# Nanobody design against an HPr domain-containing protein

Target, an HPr domain-containing protein from Pseudomonadota: MDKTKQSSTKIIRESVEIANRKGLHARAAAQFVKEASKFKANIHVQCRDRRVPATSIMGLMMLTAGLGTVIQIEATGLEALEAIQSLKNLVLNKFSEE

Starting nanobody (VHH), numbered sequentially rather than by an antibody scheme: QVQLQESGGGLVQPGGSLRLSCAASGRTFYLHAMGWFRQAPGKGREFVASIDYNGSETDYTDSVKGRFTISRDNAKNTMYLQMNNLKPEDTATYYCARLRYYTDDTGPGDVDHWGQGTQVTVSS

Predicted starting complex, target first:
């Protein structure tokens, strides 16, 4: 009985290009996990043929997503849209680094 | 700012085929999910088909499954809709749409940019 467009079972996925020089290295991965944790959403990141939960700093680093790499952020849950928008902005703002 | 331009509409007999194209401006086409919607006179815009950023996933409204195929060519910044075995109920203005995200439950609220539309008329 989902009456809203943004139900907790709706899967949404956005693609974003890594924009910071160091990519998803340790500090950037930690920021990503911290930001993701703010939302009531189940979040995964896919890069190439690997998909990892946004709760795992090591998982994110193992994606080896460098500058120019396209990653996909997939979310479900009550705040899935908000989570994806926030995480996309974090990536586009280069994790507040060069 | 993205602009979307549809082409390929026209008049066709029942059972016929048409291929719609949607040309997108800008440098970020390869990052966006895309879709086709249609609007018959007196009705709202309804979802027809969607395709993920790289074409790996597609979705269709039930009434077109098996007859319509969505595809994209990111090198040409173009999305397509191949429409086979056309029926009178497929008559509508077809709109290219850029989606805010790819989802398994696509509606007009998920669209951030619309094309101008192209008319498809299926009539004997």
């Amino acid at each position: 009985m989902d009456k809203t467009k943004q139900s907790s079972t709706k899967i949404i996925r956005e693609s974003v290009e890594i924009a910071n020089r160091k990519g998803l290295h340790a500090r950037a991965a930690a920021q990503f996990v911290k930001e993701a944790s703010k939302f009531k959403a189940n979040i995964h990141v896919q890069c190439r043929d690997r998909r990892v939960p946004a709760t795992s700093i090591m998982g994110l680093m193992m994606l080896t997503a460098g500058l120019g790499t396209v990653i996909q952020i997939e979310a479900t849950g009550l705040e899935a849209l908000e989570a994806i928008q926030s995480l996309k902005n974090l990536v586009l703002n280069k994790f507040s680094e060069e | 700012q993205v602009q979307l331009q549809e082409s390929g509409g026209g008049l066709v007999q029942p059972g016929g085929s048409l291929r719609l194209s949607c040309a997108a401006s800008g440098r970020t086409f390869y990052l966006h999910a895309m879709g086709w919607f249609r609007q018959a006179p007196g009705k709202g815009r309804e979802f027809v088909a969607s395709i993920d950023y790289n074409g790996s996933e597609t979705d269709y409204t039930d009434s077109v499954k098996g007859r319509f195929t969505i595809s994209r060519d990111n090198a040409k910044n173009t999305m397509y809709l191949q429409m086979n075995n056309l029926k009178p109920e497929d008559t509508a203005t077809y709109y290219c749409a850029r989606l805010r995200y790819y989802t398994d439950d696509t509606g007009p609220g998920d669209v951030d940019h619309w094309g101008q539309g192209t008319q498809v008329t299926v009539s004997s």

All structures were modeled, and the effects on binding are estimates that no experiment has tested.

Candidate 1. Applied to the starting nanobody, the initial template, p.Tyr101Ser + p.Thr103Arg was predicted to be severely damaging. In CDR3, Tyr101 had rested against target Ile12, Glu14 and Leu81, whereas serine reached only Glu14. Arg103 touched target Ile12 but gave up threonine's contact with Lys10 and hydrogen bond to the Ile11 backbone. Binder Asp104 also released Ile11. Either mutation could have been responsible.

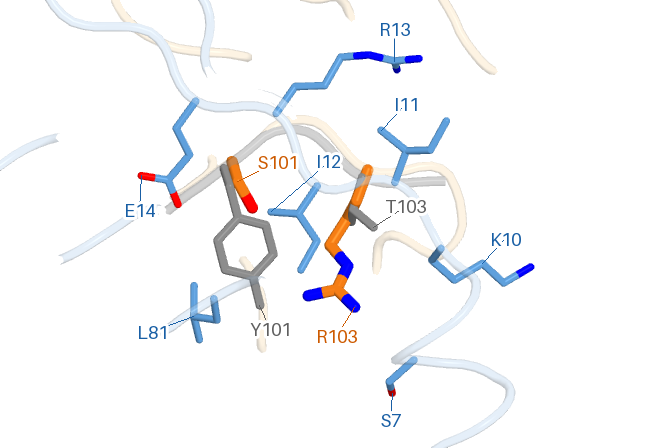
p.Tyr101Ser + p.Thr103Arg near target Lys10, Ile11, Ile12, Glu14 and Leu81, with old side chains gray, new ones orange and target residues blue. Throughout, dashed lines are the polar contacts of just the one model drawn; some don't hold up in repeat predictions, and the text doesn't count them.

Candidate 2. The CDR3 mutation p.Asp105Gln was predicted to be advantageous and entered the template. Aspartate had lain against target Lys10 without forming a salt bridge. Glutamine kept that contact and also reached Lys5, suggesting that length served better than charge here.

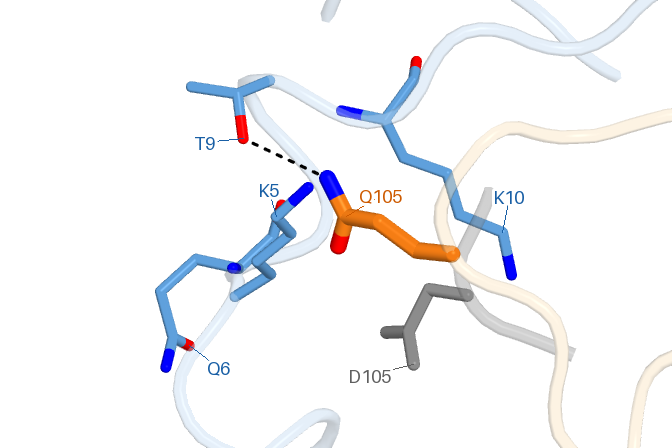
p.Asp105Gln with target Lys5 and Lys10.

Candidate 3. With p.Glu57Asp in CDR2, the prediction was again advantageous, and the mutation was carried forward. Both acids formed a salt bridge with target Arg13, so the contacts did not explain the gain. The shorter side chain may have held its charge in place with less flexibility.

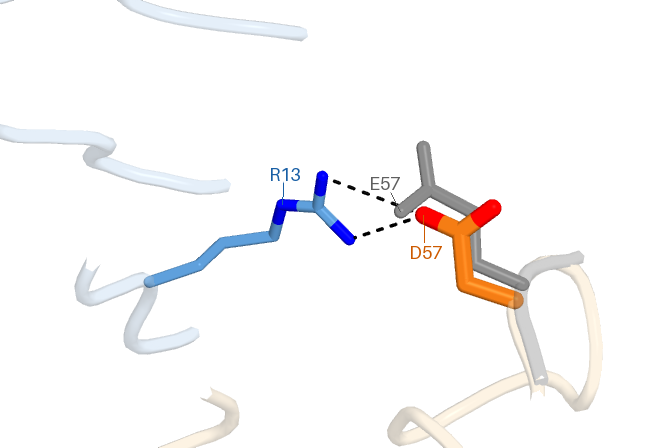
p.Glu57Asp with target Arg13.

Candidate 4. The pair p.Tyr102Val + p.Asp104Gln was predicted to be highly damaging. Val102 preserved tyrosine's packing and main-chain hydrogen bond with target Arg13. Gln104, however, only grazed Ile11, which aspartate had both lain against and hydrogen-bonded through the target backbone. Binder Gln105 and Asp110 also lost target Lys10. This pointed toward position 104, although neither mutation was tested alone.

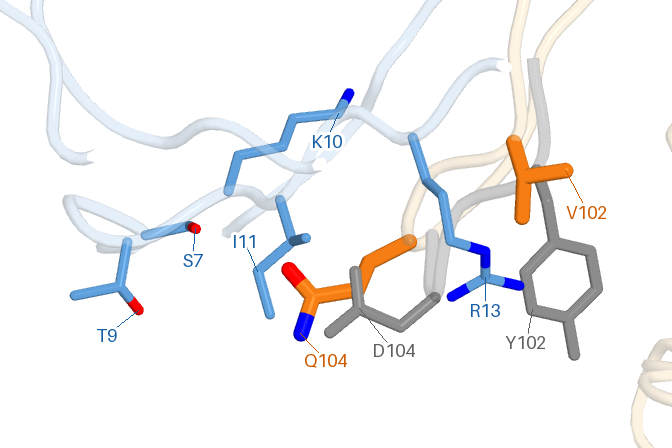
p.Tyr102Val + p.Asp104Gln with target Lys10, Ile11 and Arg13.

Candidate 5. On its own, p.Tyr102Glu was predicted to be very damaging. Glutamate kept the main-chain hydrogen bond and formed a salt bridge with target Arg13, but binder Asp52 lost its own bridge to that arginine. The added acid seemed to compete for a partner already served by CDR2. New contacts from binder Leu31 to target Ser15 and Val16 did not compensate.

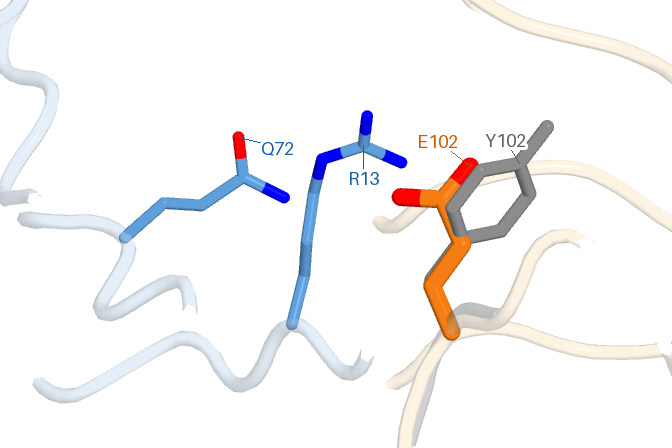
p.Tyr102Glu with target Arg13 and Gln72.

Candidate 6. In CDR1, p.Leu31Tyr was predicted to be strongly damaging. Like leucine, tyrosine touched target Val70, and it added packing and a hydrogen bond with Glu17. Neighboring binder Tyr30 lost its own bond to Glu17, so the larger residue apparently displaced an existing interaction.

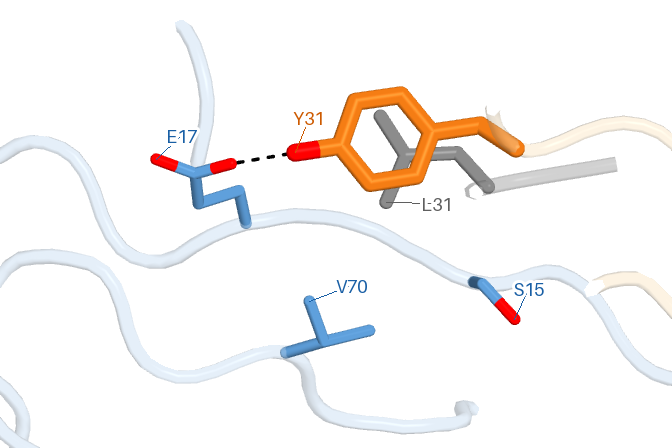
p.Leu31Tyr with target Ser15, Glu17 and Val70.

Candidate 7. Together, p.Tyr53Ser + p.Gly109Glu were predicted to be advantageous, and both joined the template. In CDR2, Tyr53 had spread over target Ser15, Val70 and Gln72, while the small serine made a hydrogen bond to Ser15. Position 109 in CDR3 had no stable target contact before or after. The new bond was a plausible explanation, but the two contributions were not separated.

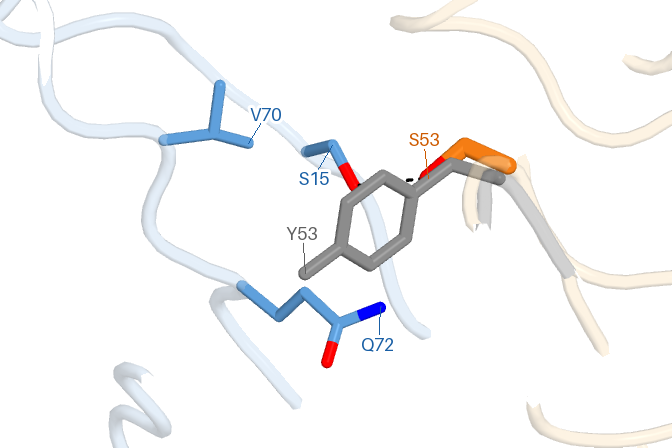
p.Tyr53Ser with target Ser15, Val70 and Gln72.

Candidate 8. For p.Leu31Ser, the predicted effect was severely damaging. Leucine had nestled against target Ser15 and Val70, but serine found no lasting partner, and the nanobody shifted. Binder Tyr30 left Glu17 and Val70, and binder Asp52 left Arg13. Despite new polar contacts elsewhere, leucine's nonpolar bulk appeared necessary to seat CDR1.

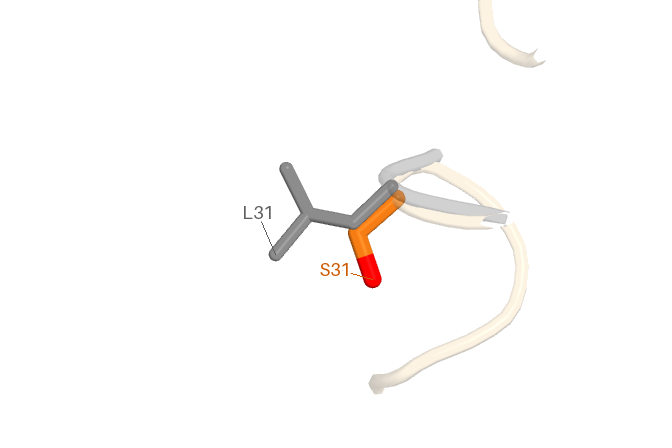
p.Leu31Ser, with the previous binder overlaid on the new pose.

Candidate 9. The mutation p.Asp110Leu was predicted to be highly damaging. This CDR3 aspartate had formed a salt bridge with target Lys10, whereas uncharged leucine made no steady contact. Binder Asp104 also lost its main-chain hydrogen bond with target Ile11. The charge pair probably helped secure CDR3 on the target's N-terminal loop.

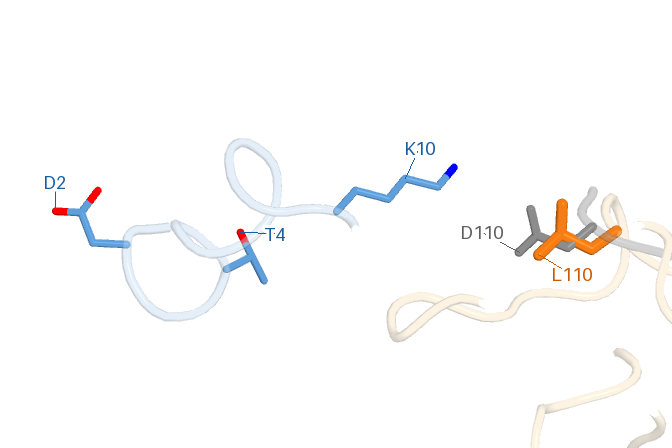
p.Asp110Leu with target Asp2, Thr4 and Lys10.

Candidate 10. Combining p.Asp57Asn + p.Glu109Leu was predicted to be very damaging. Asparagine, similar to aspartate in shape but neutral, gave up the salt bridge and only brushed target Arg13. Position 109 still had no stable partner, and the main-chain bond between binder Asp104 and target Ile11 disappeared. The lost charge at 57 was the likelier cause, though it was not isolated.

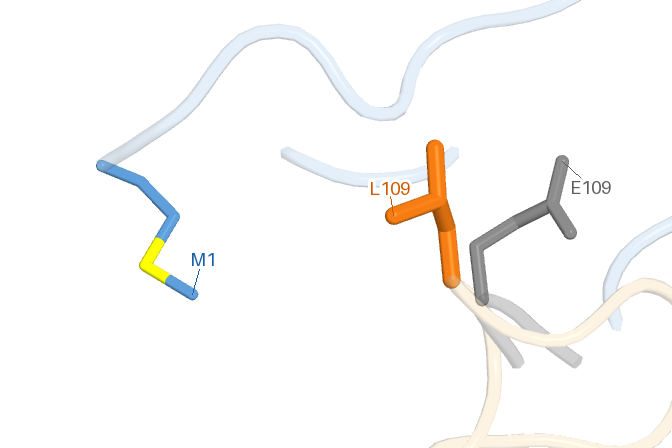
p.Glu109Leu with target Met1.

Candidate 11. By itself, p.Tyr101Asn was predicted to be strongly damaging. Asparagine still touched target Ile12 and Glu14 but no longer reached Leu81. A small polar amide was probably a poor substitute for an aromatic ring against this partly nonpolar patch.

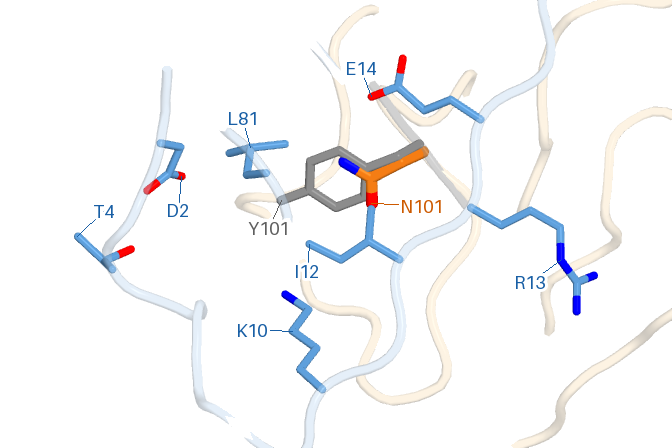
p.Tyr101Asn with target Ile12, Glu14 and Leu81.

Candidate 12. The prediction for p.Asp57Gly was severely damaging. Without a side chain, position 57 lost its salt bridge to target Arg13 and made only glancing contact with Ser15. The nanobody moved, pulling its Tyr30 and Leu31 off target Val70. Binder Asp52 gained hydrogen bonds to Ser15 but came near the like charge of target Glu14. The acid at 57 thus seemed to help orient the whole binder.

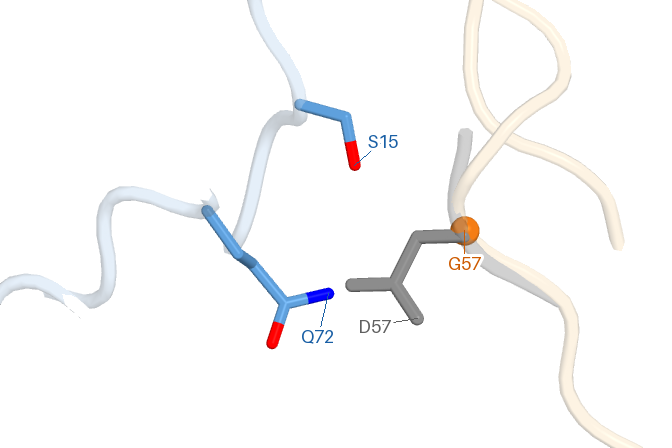
p.Asp57Gly with target Ser15 and Gln72, the previous binder overlaid on the new pose.

Candidate 13. The double mutation p.Leu31Gln + p.Arg100His was predicted to be highly damaging. Gln31 left target Ser15 and Val70 and merely skimmed Glu14 and Lys88, while His100 in CDR3 lost arginine's faint contact with Glu14. The pose shifted, costing binder Tyr30 its hold on Glu17 and Val70 and binder Asp52 its bridge to Arg13. The resemblance to candidate 8 implicated position 31 without clearing His100.

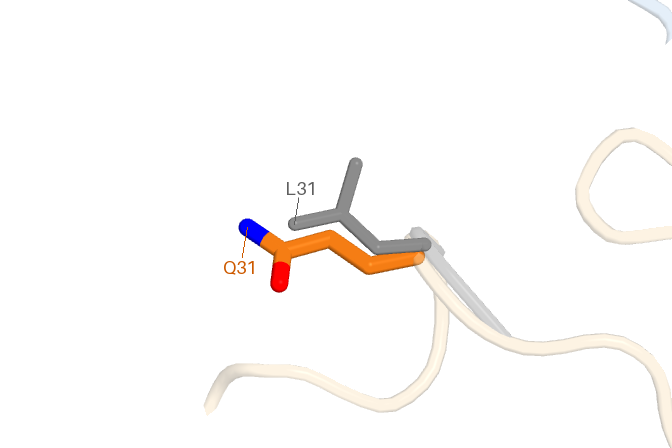
p.Leu31Gln, with the previous binder overlaid on the new pose.

Candidate 14. Likewise, p.Leu31Gly was predicted to be very damaging. Glycine abandoned target Ser15 and Val70 and scarcely reached Lys88. In the altered pose, binder Tyr30 lost Val70 and binder Asp52 lost Arg13, which a new salt bridge from binder Glu109 to target Lys10 did not offset. This again suggested that leucine held CDR1 in place.

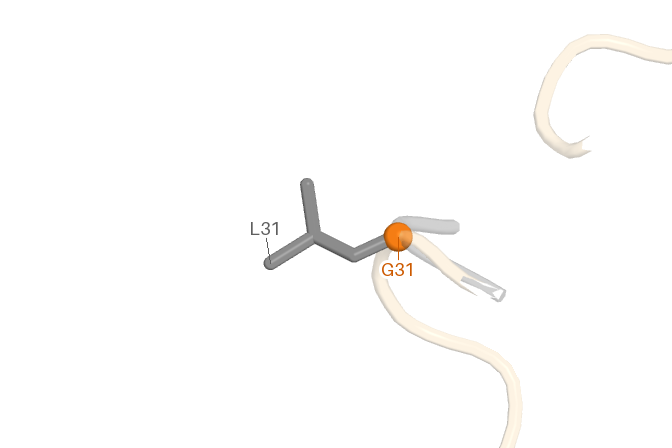
p.Leu31Gly, with the previous binder overlaid on the new pose.

Candidate 15. In CDR2, p.Asp52Trp was predicted to be strongly damaging. Tryptophan lay across target Arg13, Glu14 and Gln72 but could not reproduce aspartate's salt bridge with Arg13. The main-chain bond from binder Asp104 to target Ile11 was also lost. On this polar surface, broader packing apparently could not replace complementary charge.

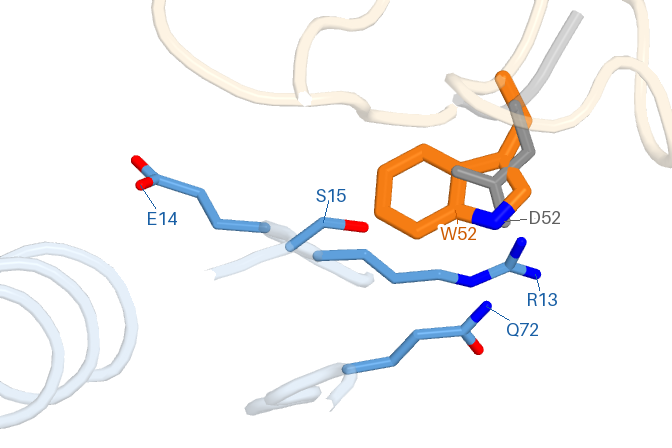
p.Asp52Trp with target Arg13, Glu14 and Gln72.

Candidate 16. The mutation p.Asn54Leu was predicted to be tolerated, with no clear gain, and the template stayed unchanged. Leucine settled against target Gln72, which this CDR2 position had previously only grazed, and binder Leu31 gained contact with target Val16. Binder Asp104 lost its main-chain bond with Ile11 here too, so that loss alone was unlikely to explain the earlier setbacks.

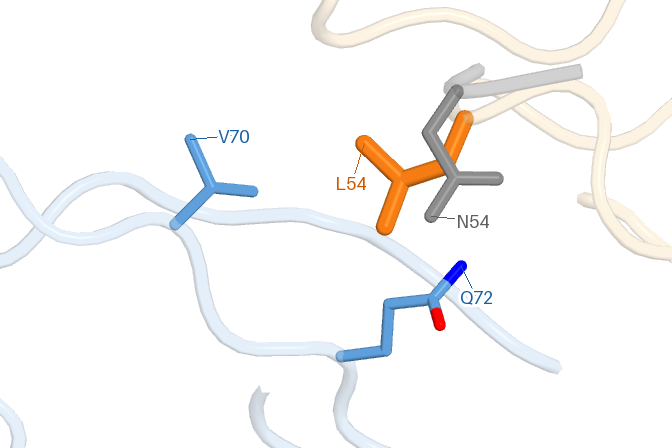
p.Asn54Leu with target Val70 and Gln72.

Candidate 17. For p.Tyr101His, the prediction was that it would be tolerated, roughly matching the template without replacing it. Histidine kept target Ile12 and Glu14 and lost Leu81, just as asparagine had, so the contacts alone did not explain their different outcomes. A flat aromatic ring may have mattered more than reaching Leu81.

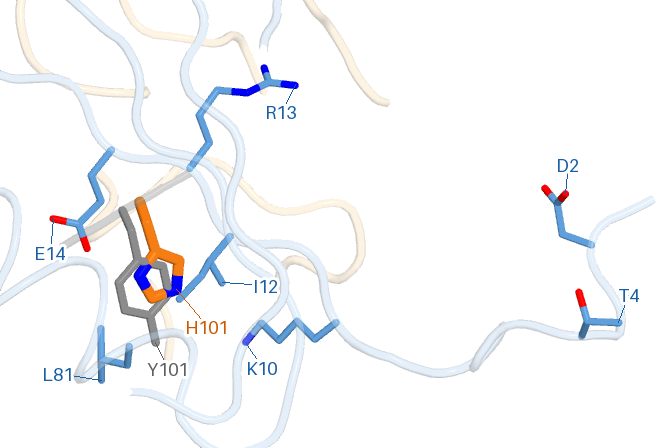
p.Tyr101His with target Ile12, Glu14 and Leu81.

The best design was candidate 7, carrying p.Tyr53Ser + p.Glu57Asp + p.Asp105Gln + p.Gly109Glu. It was predicted to be far better than the starting nanobody, and its interface was modeled with confidence.

Final sequence: QVQLQESGGGLVQPGGSLRLSCAASGRTFYLHAMGWFRQAPGKGREFVASIDSNGSDTDYTDSVKGRFTISRDNAKNTMYLQMNNLKPEDTATYYCARLRYYTDQTGPEDVDHWGQGTQVTVSS

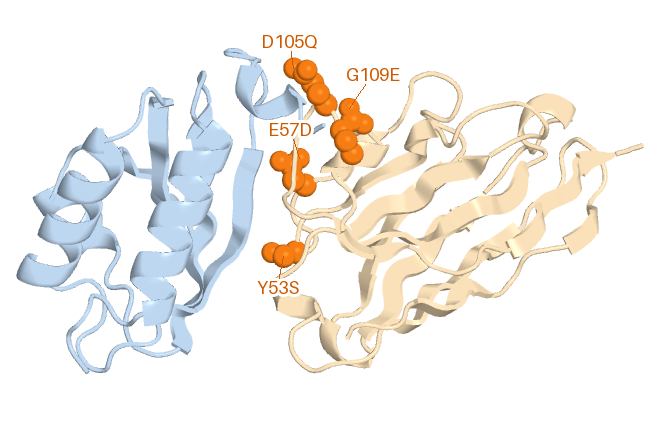
The final complex, with the target pale blue, the binder pale orange and the side chains that differ from the start shown as orange spheres.

Overall, the predictions favored a binder that followed the target from Lys10 to Glu17 and covered Val70. Target Arg13 called for acids at binder positions 52 and 57, with aspartate preferred to glutamate at 57, and Lys10 called for Asp110, with glutamine favored at 105. In CDR3, Tyr102, Thr103 and Asp104 hydrogen-bonded to the target backbone at Arg13 and Ile11, and position 101 suited an aromatic ring, tyrosine or histidine, over Ile12 and Glu14. In CDR1, medium-sized, nonpolar Leu31 fitted best against Ser15 and Val70, beside the bond from Tyr30 to Glu17. Small, polar Ser53 was favored opposite Ser15, though only tested together with Glu109, and position 54 accepted asparagine or leucine.

The predictions argued against removing the acids at binder positions 52, 57 or 110, adding a competing acid at 102, putting a small polar residue at 101, or replacing Leu31 with something smaller, more polar or bulkier. New contacts were disfavored when they came at the expense of those anchors.